The target is Endonuclease VII from Mycobacterium virus Wildcat.

Target sequence: MKRCLRCDRLKPHGQFSRWKHGDGYQTWCNHCFRIWRYRLTPQQFSAMYETQAGRCAICIEPIEIETCCIDHDHKCCPGNRSCGRCVRGLLCKSCNHGLGDFREDELIMNRAIAYVAKTDRL

Starting minibinder sequence: MRRRRRRRAARVRAEYRALQEEVGGAAAERVMRRYGAEIERLLDRVIAAVERDGDAEDHIMEFIQEFYRFVEEDRRR

Predicted structure:
């Protein structure tokens, strides 16, 4: 077990990447570096998690802190990095992929809703 | 004009300020008093590397690790 110096939580060594100084492990856990790439502090991440009651913002299924997807507007910041102002919330992997499959396009998603809602007489 | 080099250096300095703020005023002040010269030399090396390579992320992550070694040393006192 090692204490992360950023979030101050005690975590298994497997949640830290190797580093050639100190005790051989990074000073921050992998989670803290992951959220740093999105310009989030541990407090900001926790606030989102609590606001969403620990559940996906779309399907409401439970999500895990360490493995959930941090969703952001890819039109603002392409890739797996964010300026910090375009993070929308936390999603499960399925909903995150679903947004990508619909290209995060509101018109396409609205058409998909209409498609599903139609009653086929045949 | 070296606008991109200035922007990259400014990003590194912004990360440095954000780290100080996150650590907290009193703790950051103690760390800077005790280790400031070493941290500034490290920061200069990081800025030079970022300006040379053009990609800041890995260099900033390494800086964060080194900076937090000083924070850890301060906390043990």
């Amino acid at each position: 077990m090692k204490r992360c110096l950023r979030c101050d939580r005690l975590k298994p060594h497997g949640q830290f990447s190797r580093w050639k100084h100190g005790d051989g492990y990074q000073t921050w856990c992998n989670h803290c570096f992951r959220i740093w790439r999105y310009r989030l502090t541990p407090q900001q991440f926790s606030a989102m998690y609590e606001t969403q009651a620990g559940r996906c913002a779309i399907c409401i299924e439970p999500i895990e802190i360490e493995t959930c997807c941090i969703d952001h507007d890819h039109k603002c910041c392409p890739g797996n990095r964010s300026c910090g102002r375009c993070v929308r919330g936390l999603l499960c992997k399925s909903c995150n992929h679903g947004l990508g499959d619909f290209r995060e396009d509101e018109l396409i998603m609205n058409r998909a809703i209409a498609y599903v809602a139609k009653t086929d007489r045949l | 004009m070296r606008r991109r080099r200035r922007r990259r250096a400014a990003r590194v300095r912004a990360e440095y300020r954000a780290l100080q703020e996150e650590v907290g005023g009193a703790a950051a002040e103690r760390v800077m008093r005790r280790y400031g010269a070493e941290i500034e030399r490290l920061l200069d090396r990081v800025i030079a590397a970022v300006e040379r390579d053009g990609d800041a992320e890995d260099h900033i992550m390494e800086f964060i690790q080194e900076f937090y070694r000083f924070v850890e040393e301060d906390r043990r006192r």

All structures and binding effects described here are predicted by computer, and none is measured in the laboratory.

## Round 1

Mutating the binder's tyrosine 68 to lysine and glutamate 72 to alanine is predicted to diminish binding sharply. In the starting design, which remains the reference, Tyr68 lies against the target's Leu5, Thr27 and Trp28, and Glu72 also touches Leu5. The variant cannot be placed reliably on the target. Losing the aromatic ring is a plausible cause, but the two mutations are not separated here.

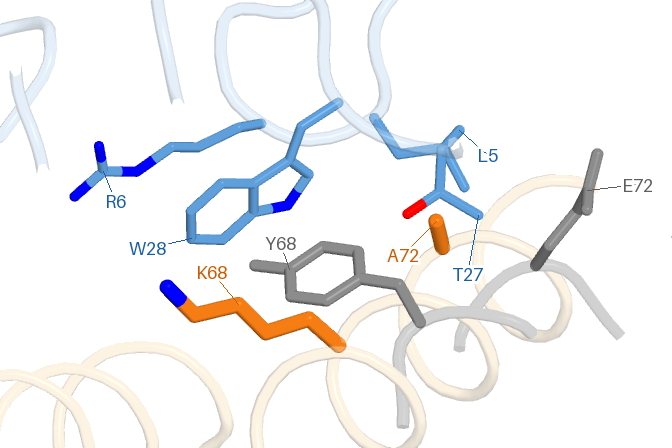
Tyrosine 68 to lysine and glutamate 72 to alanine, overlaid on the earlier pose near Leu5, Thr27 and Trp28, with old side chains gray, new ones orange and target residues blue. Dashes in these pictures mark polar contacts in a single prediction; the text goes by what most predictions agree on, which may be fewer bonds.

## Round 2

With binder glutamate 66 changed to histidine, predicted binding is improved. Glu66 touches only the target's Trp19, whereas histidine reaches His21 as well. Its ring probably suits this aromatic loop better than a carboxylate does. This variant becomes the reference.

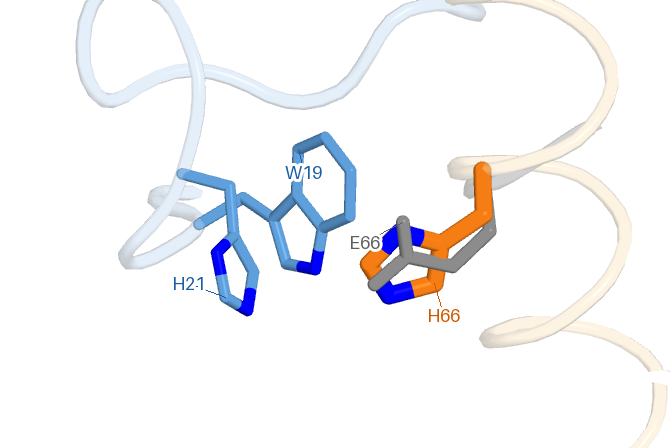
Glutamate 66 to histidine, beside the target's Trp19 and His21.

## Round 3

Alanine 18 to arginine and isoleucine 60 to leucine leave the binder's predicted affinity about the same, and neither is kept. Leucine covers the target's Trp36 as isoleucine does. Arg18 brings a positive charge near the target's Arg39, where alanine makes no lasting contact, with no evident net cost.

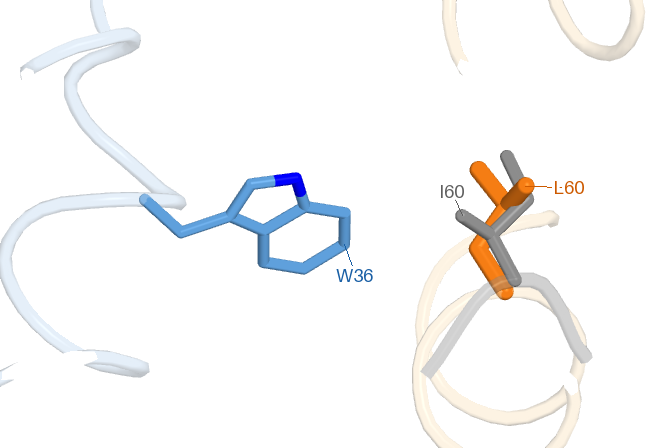
Isoleucine 60 to leucine, with the target's Trp36.

## Round 4

Changing glutamate 15 to tryptophan makes the binder much less likely to bind, by the model, so the reference stands. Glu15, on the first helix, rests against the target's Trp36, hydrogen-bonds to it and forms a salt bridge with Arg39. Tryptophan loses these polar interactions and only grazes Trp36, while the binder's Met61 also loses touch with that ring.

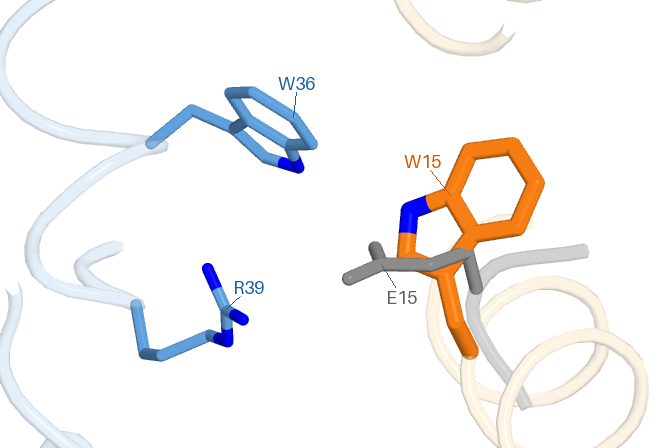
Glutamate 15 to tryptophan, near the target's Trp36 and Arg39.

## Round 5

Binder glutamate 15 to leucine ranks worse in predicted binding and is dropped. Leucine still lies against the target's Trp36, which may explain why it costs less than tryptophan, but it can supply neither the hydrogen bond nor the salt bridge to Arg39. Nonpolar contact alone appears insufficient here.

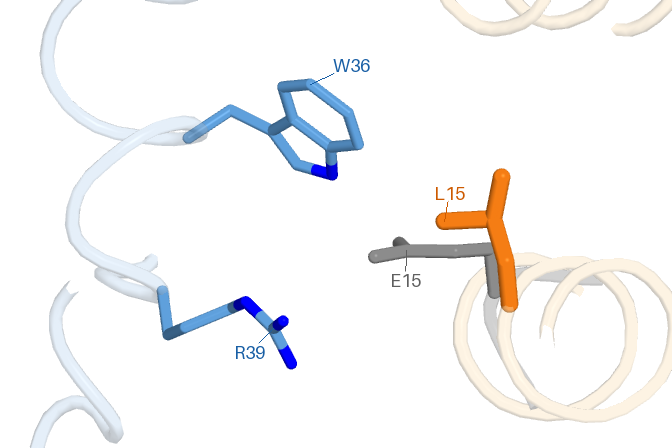
Glutamate 15 to leucine, near the target's Trp36 and Arg39.

## Round 6

When the binder's arginine 11 goes to tyrosine and isoleucine 64 to phenylalanine, predicted affinity is far lower, and both are discarded. Tyr11 replaces a like-charge approach to the target's Arg39 with a hydrogen bond. However, Ile64 nestles among the target's Trp28, Phe33 and Trp36, and phenylalanine misses Phe33. The binder's Leu19 also leaves the target's Trp28. The larger ring may disturb the fit, though its effect is not isolated.

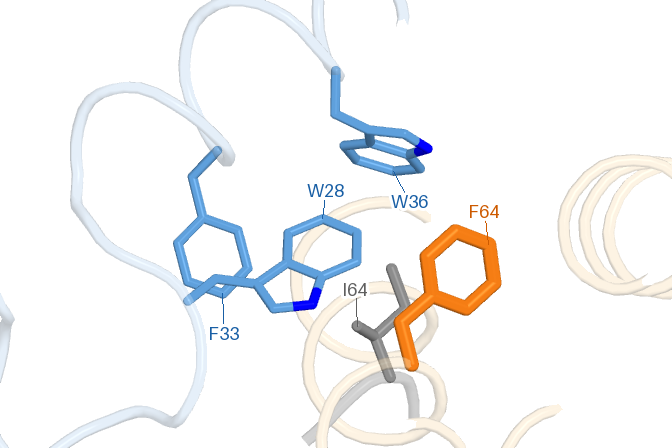
Isoleucine 64 to phenylalanine, among the target's Trp28, Phe33 and Trp36.

## Round 7

Aspartate 74 to glutamate leaves the binder's predicted binding essentially unchanged and is not adopted. Neither side chain makes lasting contact with the target, and the charge is the same.

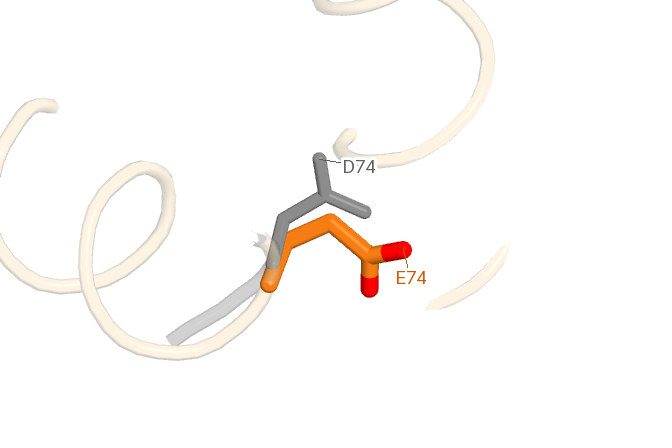
Aspartate 74 to glutamate, with no target residue close enough to show.

## Round 8

Together, valine 31 to leucine and glutamine 65 to asparagine in the binder are predicted to boost binding, and both enter the reference. Position 31, on the second helix, stays clear of the target. Asn65 keeps glutamine's contacts with the target's Trp19 and Gln26 and its hydrogen bonds to Thr27, including the backbone, but no longer reaches Phe33. These contacts do not explain the gain, which could come from either mutation.

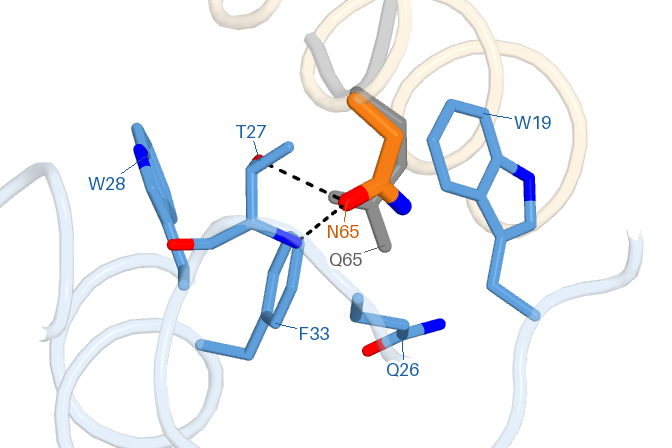
Glutamine 65 to asparagine, with the target's Trp19, Gln26, Thr27 and Phe33.

## Round 9

Predicted binding is greatly reduced by mutating binder arginine 69 to aspartate, and the reference is retained. Both residues touch the target's Trp19, but the variant loses a hydrogen bond that the reference makes from binder Arg75 to the backbone of target Leu5. Aspartate favors helices poorly and adds negative charge near the binder's Glu72, so it may unsettle the end of this helix.

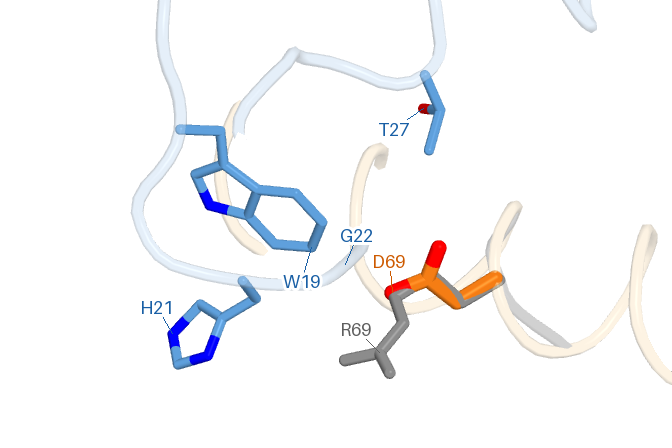
Arginine 69 to aspartate, near the target's Trp19 and His21.

## Round 10

Binder histidine 66 to tryptophan ranks about level in predicted binding, so histidine stays. Either ring meets the target's Trp19 and His21, suggesting that extra size adds little once both are reached.

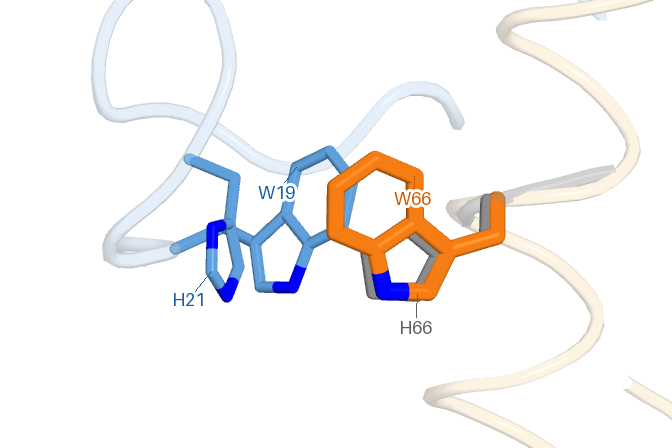
Histidine 66 to tryptophan, beside the target's Trp19 and His21.

## Round 11

With isoleucine 64 to valine and asparagine 65 to methionine, the binder is far less likely to bind, by the model, and the pair is set aside. The shorter valine keeps the target's Trp28 and Phe33 but loses Trp36. Methionine gains contact with Phe33 but gives up the hydrogen bonds to Thr27. Either loss could account for the drop.

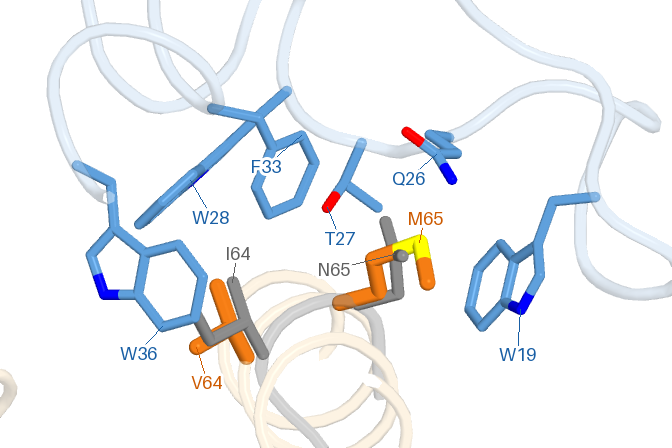
Isoleucine 64 to valine and asparagine 65 to methionine, with the target's Thr27, Trp28, Phe33 and Trp36.

## Round 12

For binder arginine 69 to valine, predicted affinity is much the same, and the reference keeps arginine. Valine also touches the target's Trp19. Positive charge therefore seems unnecessary here, and the cost in round 9 probably comes from aspartate itself.

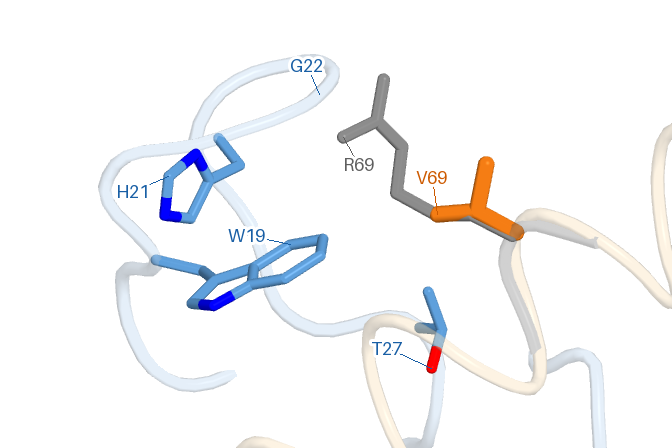
Arginine 69 to valine, near the target's Trp19 and His21.

## Round 13

Mutating binder tyrosine 68 to leucine is predicted to diminish binding severely and is not carried forward. As in round 1, the model finds no dependable placement, this time with position 68 changed alone. Hydrophobicity is apparently not enough, and spanning the target's Leu5, Thr27 and Trp28 may take tyrosine's broad ring.

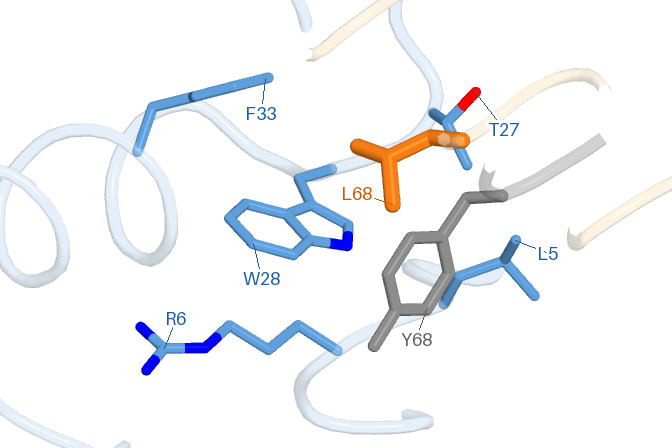
Tyrosine 68 to leucine, near the target's Leu5, Thr27 and Trp28.

## Round 14

The binder with glutamate 15 to glutamine and isoleucine 64 to phenylalanine ranks far worse in predicted binding, so the reference holds. Its position on the target is too uncertain to read contacts from. Glutamine lacks the charge to pair with the target's Arg39, and phenylalanine may again fit poorly among the target's aromatic rings, but their shares are unknown.

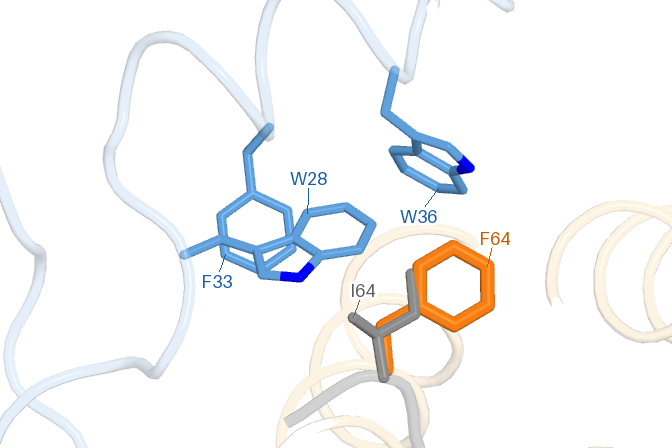
Isoleucine 64 to phenylalanine, with the target's Trp28, Phe33 and Trp36.

## Round 15

Combining binder arginine 11 to leucine with arginine 69 to valine leaves predicted binding about unchanged, and neither is taken up. Leu11 makes no lasting target contact, and Val69 still meets the target's Trp19. Since valine alone is neutral, removing the like charge near the target's Arg39 seems to bring little.

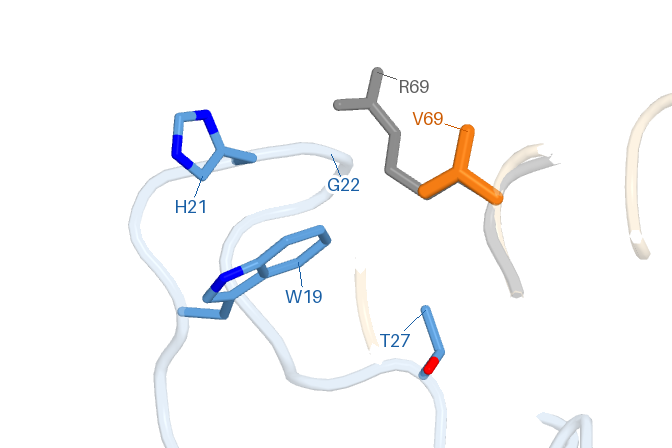
Arginine 69 to valine, near the target's Trp19 and His21.

## Round 16

Predicted affinity is lower with binder glutamate 22 to valine, which is not kept. Glu22 lies along the target's Arg6 and forms a salt bridge with it, while valine only brushes it. Binder Asp58 gains a salt bridge to target Arg37, but Glu15 loses its own to target Arg39, and Arg75 loses its hydrogen bond to target Leu5.

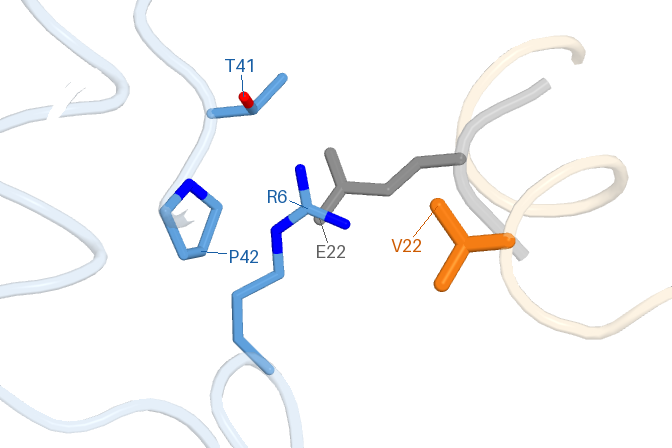
Glutamate 22 to valine, with the target's Arg6, Thr41 and Pro42.

## Round 17

Binder glutamate 22 to serine also reduces predicted binding, leaving the reference in place. Serine hardly reaches the target's Arg6. The shifts seen with valine recur, and binder Leu19 comes away from target Trp28. Since polar and nonpolar replacements both fall short, glutamate's charge and reach probably matter.

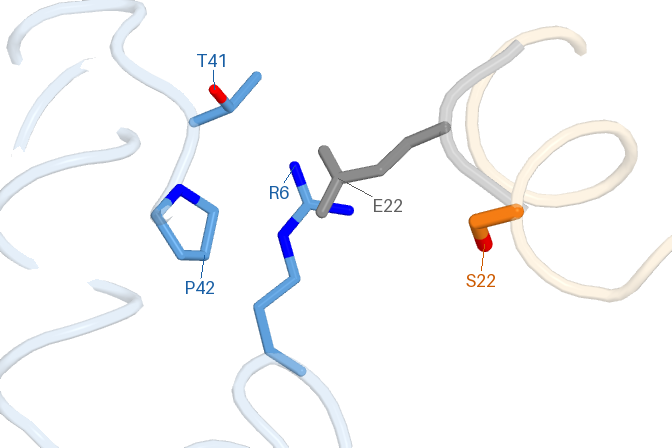
Glutamate 22 to serine, with the target's Arg6, Thr41 and Pro42.

## What the predictions favor

The best design is the reference from round 8, carrying valine 31 to leucine, glutamine 65 to asparagine and glutamate 66 to histidine. Its predicted affinity is far higher than the starting design's, and its interface is modelled with confidence.

Final sequence: MRRRRRRRAARVRAEYRALQEEVGGAAAERLMRRYGAEIERLLDRVIAAVERDGDAEDHIMEFINHFYRFVEEDRRR

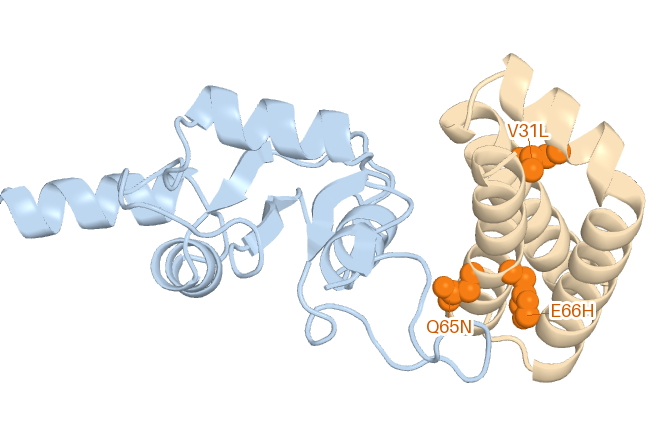
The final complex, with the target pale blue, the binder pale orange and side chains that differ from the start as orange spheres.

The predictions favor a binder that covers the target's exposed aromatic rings and offers acids to its arginines. On the binder's third helix, Tyr68 spans the target's Leu5, Thr27 and Trp28, and Ile64 fits among Trp28, Phe33 and Trp36. Binder position 66 benefits from histidine or tryptophan against the target's Trp19 and His21, and position 65 suits an amide that hydrogen-bonds to the target's Thr27. On the first helix, Glu15 and Glu22 pair with the target's Arg39 and Arg6. The binder's Glu57 similarly engages the target's Arg37 and Arg81, though it is never mutated.

In the binder, the predictions argue against uncharged replacements at 15 or 22, leucine at 68 and aspartate at 69. Resizing Ile64 or removing the amide at 65 also looks unfavorable, although that evidence comes only from paired mutations. Leucine at 11 or 60, valine at 69 and glutamate at 74 appear tolerated, with no predicted gain.